Designing a minibinder against ribonuclease VapC

The target is the bacterial ribonuclease VapC: MRVFLDTNVLVAAFATRGLCADVLRDVLAEHELVVGEVVLAELGRALTRRLRLPETAVEEILEFLREHEVVPKPKEPASLPVRDLADRWILASALAARANVLITGDRDLLDIAAPAPLRILDPRAFWELARRRR

The starting design is a 76-residue minibinder: MSRRDEVRADLARDPGDFLLRTGYGEQAIRYFEDELAELAARLAADPDDERARDRYANVDEDYRAAVEQYRRRRAA

Modelled complex:
């Protein structure tokens, strides 16, 4: 599957050994990681400003992600009923990437009806699917 | 170049260890503490904010994992 991870899932995945790190490892091993330029920009800002990481550490993470498929920022944000502009950009990016799954912890995104074939799952829901399909 | 290849291989193998291994475990803990404090303030202002409550539980799980991993590295 083509799997698109939102910014906060990626932050958690690099910050601690937990569910998001396990999800990222599974995607890297068993699926295709697809990354949006919108997400890379948000992640870089979060790692720099919120985690206060030096540029070298931020670059290592971003360069690692850029080794995977990277989709450009879409022309328009999603027009679906999501009030947060950042969420609309993330959704538009996942759709432009032709992702099968968008993994997010954001309830505003999780509660929308995504256009087929896109599924929007939280990290736990994705992890439970991966375990059952073994 | 060889060093970069090793870092990238480590990220693919164990992404959640990266900040702890590179000396930024305290930054990871502080990040989660700041997130919890922000969510706690939202819940104090609106105790019925179920979205904030759900996020708090998820961030708290990540926080506890970060503290546990930091503690284990110091004990080793």
């Amino acid at each position: 599957m083509r799997v698109f991870l939102d910014t906060n899932v990626l932050v958690a995945a690099f910050a601690t050994r937990g569910l998001c790190a396990d999800v990222l490892r599974d995607v890297l091993a068993e699926h295709e990681l697809v990354v949006g330029e919108v997400v890379l920009a948000e992640l870089g800002r979060a790692l720099t400003r919120r985690l206060r990481l030096p540029e070298t550490a931020v670059e290592e993470i971003l360069e690692f992600l850029r080794e995977h498929e990277v989709v450009p920022k879409p022309k328009e944000p999603a027009s679906l009923p999501v009030r947060d502009l950042a969420d609309r950009w993330i959704l538009a990016s996942a759709l432009a990437a032709r992702a099968n799954v968008l993994i997010t912890g954001d309830r505003d995104l999780l509660d929308i009806a995504a256009p087929a074939p896109l599924r929007i799952l939280d990290p736990r829901a994705f992890w439970e699917l991966a375990r059952r399909r073994r | 170049m060889s060093r970069r290849d090793e870092v990238r291989a480590d990220l693919a193998r164990d992404p959640g260890d990266f900040l702890l291994r590179t000396g930024y475990g305290e930054q990871a803990i502080r990040y989660f503490e700041d997130e919890l404090a922000e969510l706690a303030a939202r819940l104090a202002a609106d105790p019925d904010d179920e979205r904030a409550r759900d996020r708090y539980a998820n961030v708290d799980e990540d926080y506890r994992a970060a503290v546990e991993q930091y503690r284990r590295r110091r004990a080793a």

All structures here are predicted, and every gain or loss in binding is a computer model's judgment of them, not a measurement.

Problem: Each trial alters the best design so far, called the reference, which at first is the starting design. In binder helix 2, F18 rests against target E60 and I61. What does F18->L do?

Solution: Predicted affinity falls, and F18 stays. Leucine still meets target I61 but not E60, which suggests that it covers this stretch of helix less well than the broad ring.

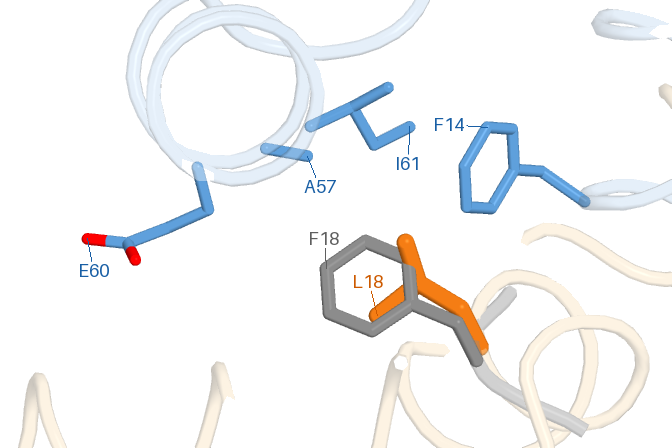
Binder F18->L beside target F14, A57, E60 and I61, with the old side chain gray, the new one orange and target residues blue. The close-ups each come from a single predicted structure, whose polar contacts are dashed; a bond that most other predictions lack is treated as absent in the text.

Problem: Binder Q27, in helix 3, only grazes target L51 and L53. How does Q27->N fare?

Solution: It ranks higher and becomes the reference. N27 hydrogen bonds to the backbone of target L51 and lies against L53, although binder L19 loses contact with target F14. The shorter side chain probably places its amide better for that backbone.

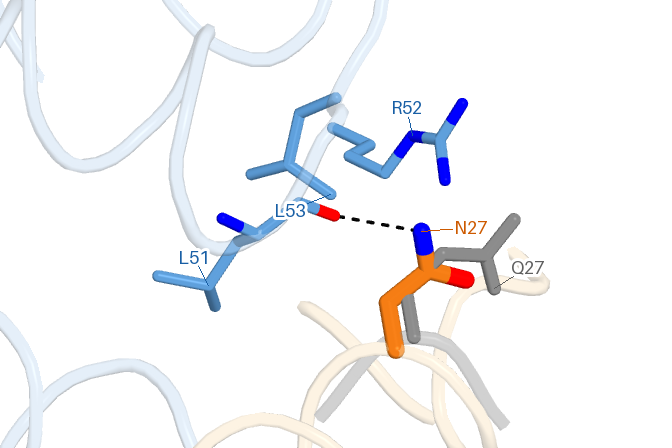
Binder Q27->N with target L51, R52 and L53.

Problem: At the start of binder helix 2, P15 sits among target F14, A21, L24 and R25. What follows from P15->Y?

Solution: Predicted affinity falls steeply, and the change is dropped. No reliable pose emerges, so the tyrosine's contacts are uncertain. The ring may simply be too large for this site.

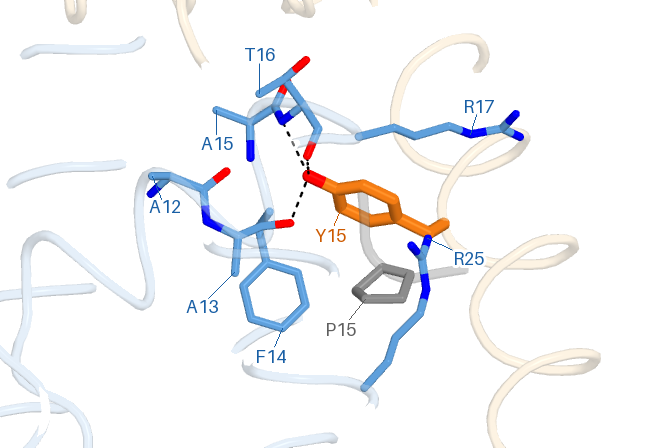
Binder P15->Y with target A12 through R17 and R25.

Problem: What if the same proline, against target F14, A21, L24 and R25, undergoes P15->S?

Solution: The predicted effect is positive, and S15 joins N27 in the reference. Serine keeps contact with target F14, gives up the others and hydrogen bonds to the backbone of target A13. Taken with the tyrosine result, this suggests a tight site that rewards a small hydrogen bond donor.

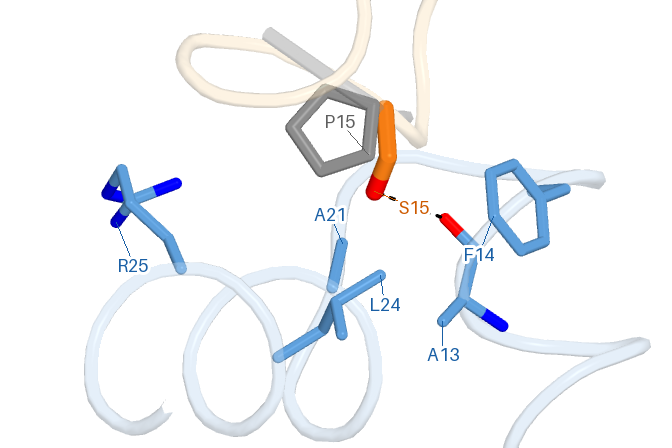
Binder P15->S with target A13, F14, A21, L24 and R25.

Problem: Binder R13 ends helix 1 and makes only faint contact with target R25. How does R13->F compare?

Solution: It ranks far lower and is discarded. The backbone of binder F13 hydrogen bonds to target R25, and binder G16 gains a backbone bond to target T16. However, binder N27 loses a bond that it makes to the backbone of target R52 in the reference. That loss may matter, and an oily ring may be poorly suited to this polar edge.

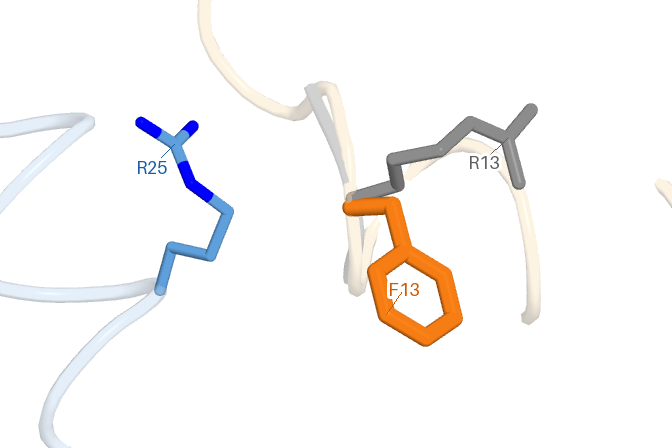
Binder R13->F with target R25.

Problem: In binder helix 4, A65 skims target T16 and R17. What comes of A65->L?

Solution: Predicted affinity is about the same, so A65 remains. Leucine merely brushes target T16, R17 and G18, while binder G16 loses a backbone bond to target R17. The extra carbons apparently find little surface to cover.

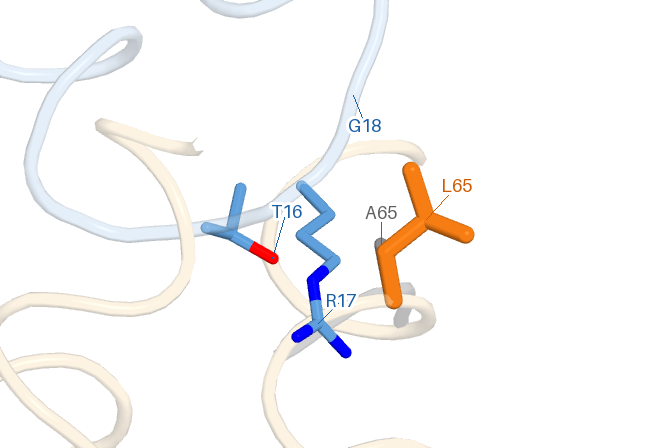
Binder A65->L with target T16, R17 and G18.

Problem: Binder R55, also in helix 4, lightly touches target N8. What is the effect of R55->F?

Solution: The predicted effect is negative, and R55 is kept. The ring meets target G105, and contacts rearrange elsewhere. Despite some gains, binder N27 lets go of target R52 and L53, and binder E38 loses its salt bridge to target R50. These losses along helix 3 may outweigh the new packing.

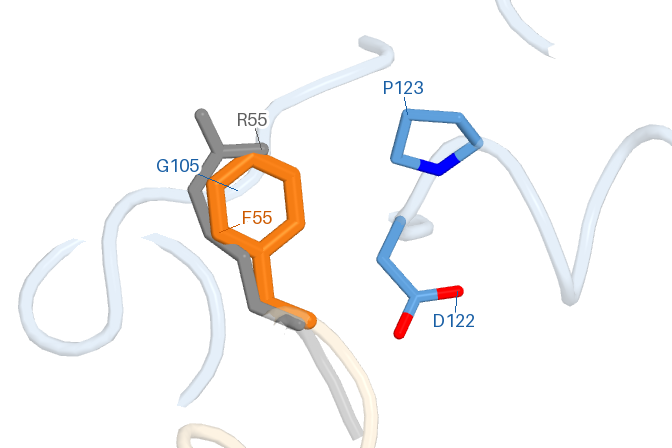
Binder R55->F with target G105, D122 and P123, the old binder overlaid on the new pose.

Problem: L19 in binder helix 2 nestles against target A15 and L53. Where does L19->F rank?

Solution: Far lower, so the reference keeps leucine. Phenylalanine retains those neighbors and also reaches target F14, L47 and L51. Yet binder N27 loses its contacts with target R52 and L53, and binder E35 its salt bridge to target R50. The ring probably fills this hydrophobic patch at the expense of the neighboring helix's fit.

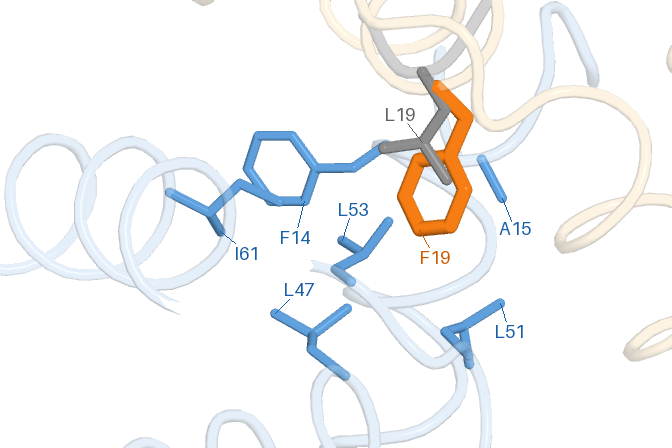
Binder L19->F with target F14, A15, L47, L51, L53 and I61.

Problem: In the reference, R4 of binder helix 1 forms a salt bridge with target E67. Does R4->K matter?

Solution: The predicted effect is roughly neutral, and R4 stays. Lysine pairs with target E63 instead, and binder R8 also gains a bridge to E63. Either positive side chain seems to serve along this acidic stretch.

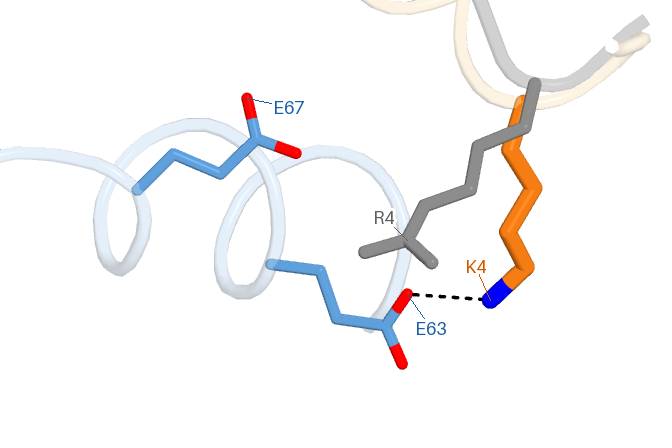
Binder R4->K with target E63 and E67.

Problem: Binder F18 still lies against target E60 and I61. What does F18->L do now that S15 and N27 are present?

Solution: Predicted affinity falls sharply, and F18 is retained. Leucine again reaches only target I61. This time binder G16, N27 and E38 also lose their respective contacts with target R17, L53 and R50. Both trials suggest that the ring's reach helps to seat the binder.

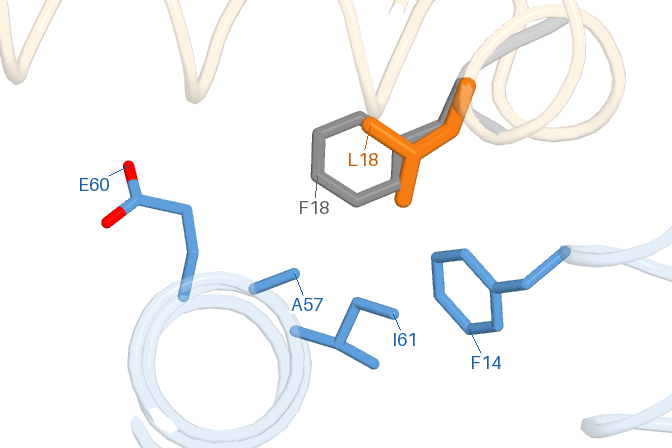
Binder F18->L with target F14, A57, E60 and I61.

Problem: E38 in binder helix 3 makes a salt bridge with target R50. What happens with E38->Q?

Solution: The design ranks lower and is set aside. Glutamine hardly contacts target R50, and binder N27 loses its bond to the backbone of target R52. Since glutamine is close to glutamate in shape, the missing negative charge is the likely cause.

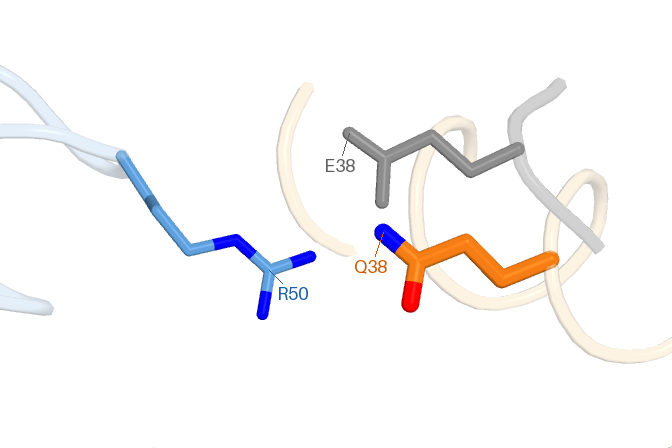
Binder E38->Q with target R50.

Problem: Binder R13 sits just within reach of target R25. What does reversing its charge with R13->E bring?

Solution: Predicted affinity holds about level, leaving R13 in place. Glutamate remains at the fringe of target R25 and forms no salt bridge, while binder G16 and F18 gain contacts with target T16 and A57, respectively. Compared with the phenylalanine result, this suggests that polarity matters more here than the sign of the charge.

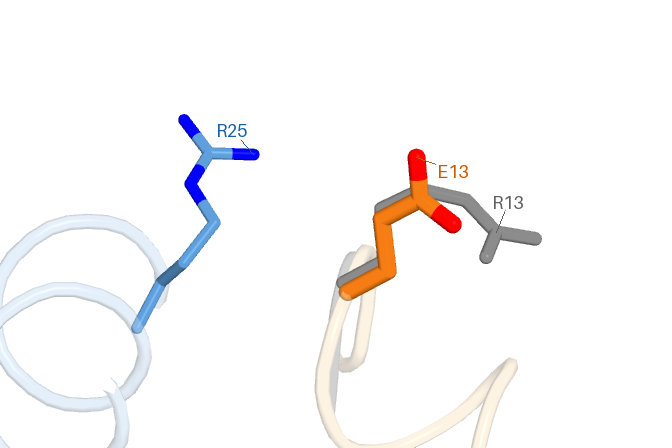
Binder R13->E with target R25.

Problem: The backbone of binder A66, in helix 4, hydrogen bonds to target T16. How does A66->M turn out?

Solution: The predicted effect is strongly negative, and alanine stays. Methionine presses against target T16, but the hydrogen bond disappears. A small side chain probably lets the backbone come close enough to form it.

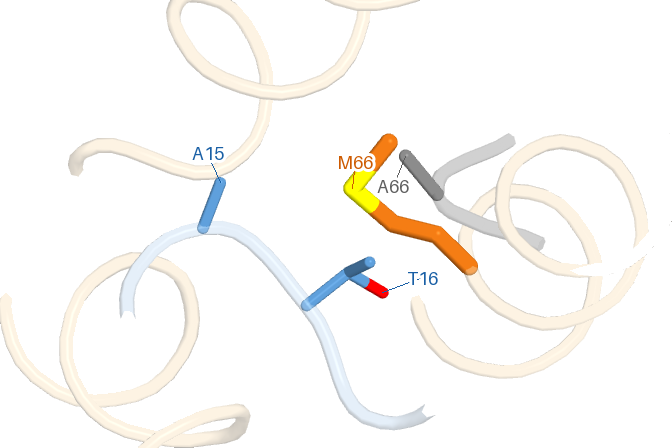
Binder A66->M with target A15 and T16.

Problem: G16 in binder helix 2 bonds backbone to backbone with target A13 and R17. What results from G16->T?

Solution: It ranks far below the reference, which keeps glycine. Threonine contacts target T16 and R17 and hydrogen bonds to R17, but the original backbone bonds vanish and the binder shifts. Binder R8 and A12 lose packing against target E67 and F64, respectively, and binder D14 loses its salt bridge to target R17. There seems to be no room for a branched side chain in the original pose.

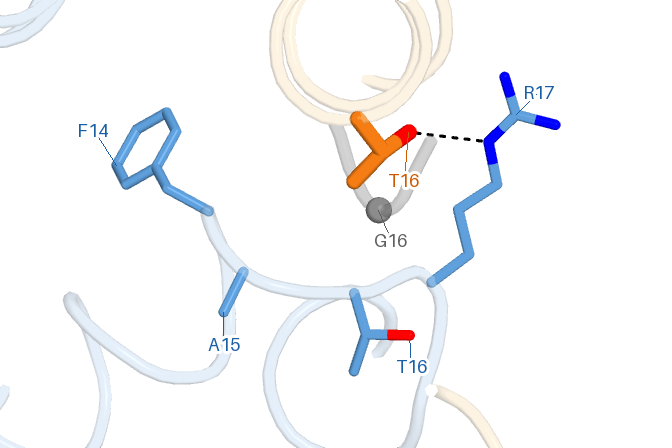
Binder G16->T with target F14, A15, T16 and R17, the old binder overlaid on the new pose.

Problem: Binder E50, in helix 4, has no consistent contact with the target. What does E50->K do?

Solution: The ranking is essentially unchanged, and E50 remains. Lysine finds no lasting partner either. Binder R51 and D54 lose their respective salt bridges to target D108 and R107, perhaps offset by new contacts of binder R51 with target L110 and binder G16 with target T16.

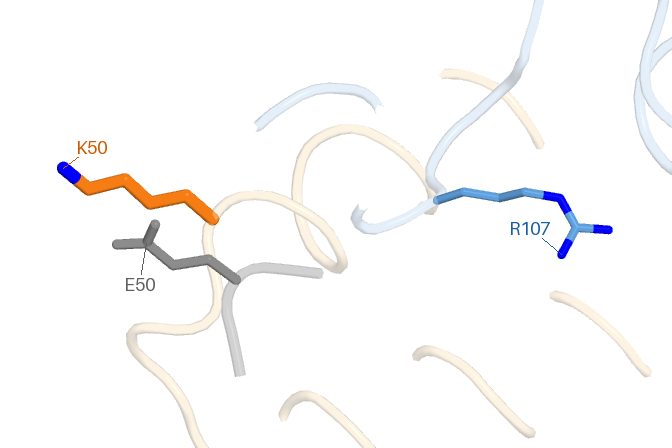
Binder E50->K with target R107.

Problem: R51 in binder helix 4 forms salt bridges with target D84, D87, D106 and D108, and lies near the positive target R83. How does R51->K fare?

Solution: Predicted affinity rises, and K51 enters the reference alongside S15 and N27. Lysine keeps the bridges to target D87, D106 and D108, gives up D84 and is no longer close to R83. Relief from that repulsion plausibly outweighs the lost bridge.

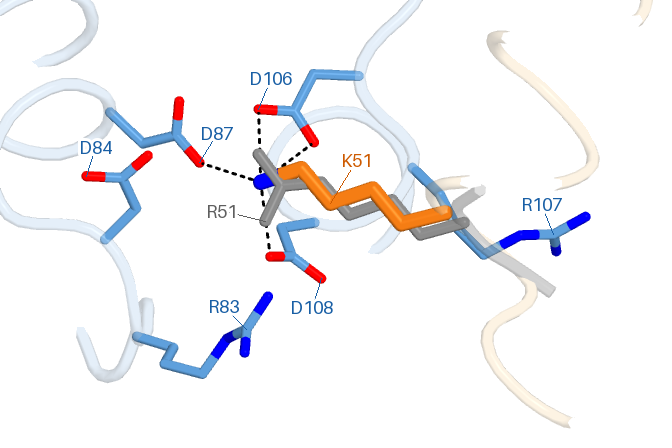
Binder R51->K with target R83, D84, D87, D106, R107 and D108.

Problem: Y31 in binder helix 3 lies across target V11, R50 and L51. What follows from Y31->I?

Solution: There is a large fall in predicted affinity, so tyrosine stays. Isoleucine touches target R50 and L51 but misses V11. Binder F18 and L19 gain some packing, while binder N27 loses its hold on target R52 and L53, and binder E38 its bridge to target R50. The long ring probably spans this patch in a way a short, branched side chain cannot.

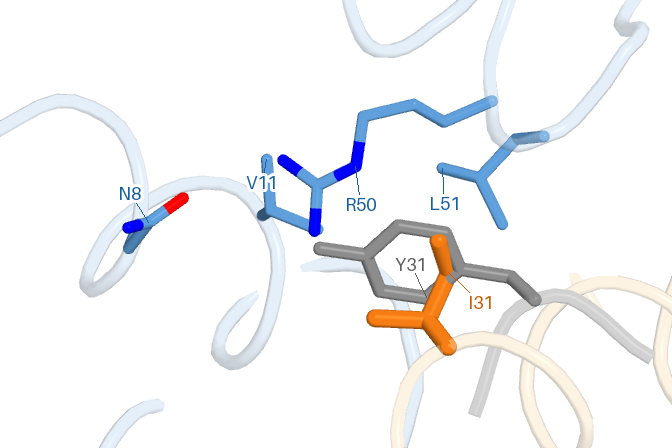
Binder Y31->I with target N8, V11, R50 and L51.

Problem: Binder A28, in helix 3, sits against target A15. Where does A28->I rank?

Solution: It ranks lower and is not kept. Isoleucine still meets target A15, but binder L19 trades that residue for target I61. Binder F32 loses contact with target T16, and binder G16 its backbone bond to target R17. The added bulk likely crowds its neighbors away from this part of the target.

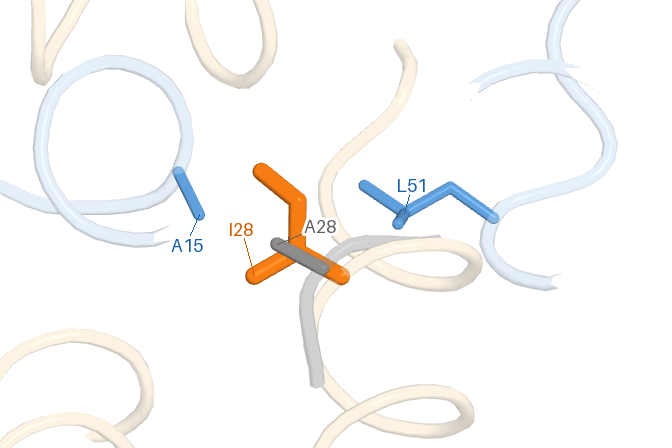
Binder A28->I with target A15 and L51.

The best design overall carries P15->S, Q27->N and R51->K. It ranks far higher than the starting design, and its interface is predicted with confidence.

Its sequence is: MSRRDEVRADLARDSGDFLLRTGYGENAIRYFEDELAELAARLAADPDDEKARDRYANVDEDYRAAVEQYRRRRAA

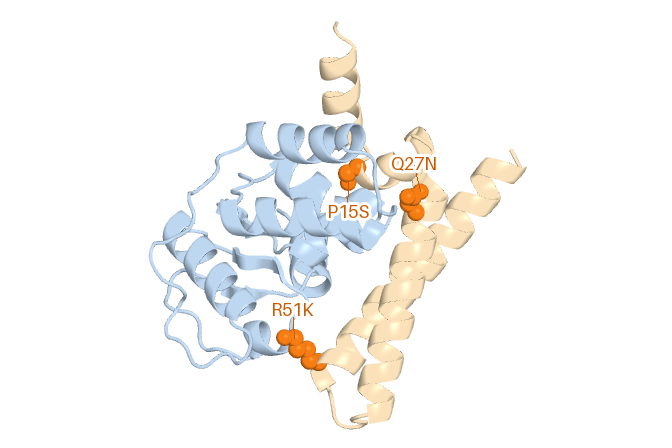
The whole final complex, with the target pale blue, the binder pale orange and the side chains that differ from the start as orange spheres.

The predictions favor a binder that comes very close to the target segment from A13 to R17. That calls for small binder residues: serine at 15 to donate a hydrogen bond, glycine at 16 for backbone pairing, and alanine at 28 and 66. Around them, the preferred hydrophobic residues are binder F18 against target I61, binder L19 against target A15 and L53, and binder Y31 across target V11, R50 and L51.

Among polar contacts, the predictions favor the short amide of binder N27 at the backbone of target L51 and R52, a negative charge at binder 38 facing target R50, and lysine at binder 51 among target D87, D106 and D108. Arginine and lysine serve about equally at binder 4, near target E63 and E67, and binder positions 50 and 65 tolerate the changes tried. For predicted affinity, the things to avoid in the binder are extra bulk at 15, 16, 19, 28 or 66, smaller aliphatic replacements for the rings at 18 and 31, loss of the charge at 38, and phenylalanine in place of the peripheral arginines at 13 and 55.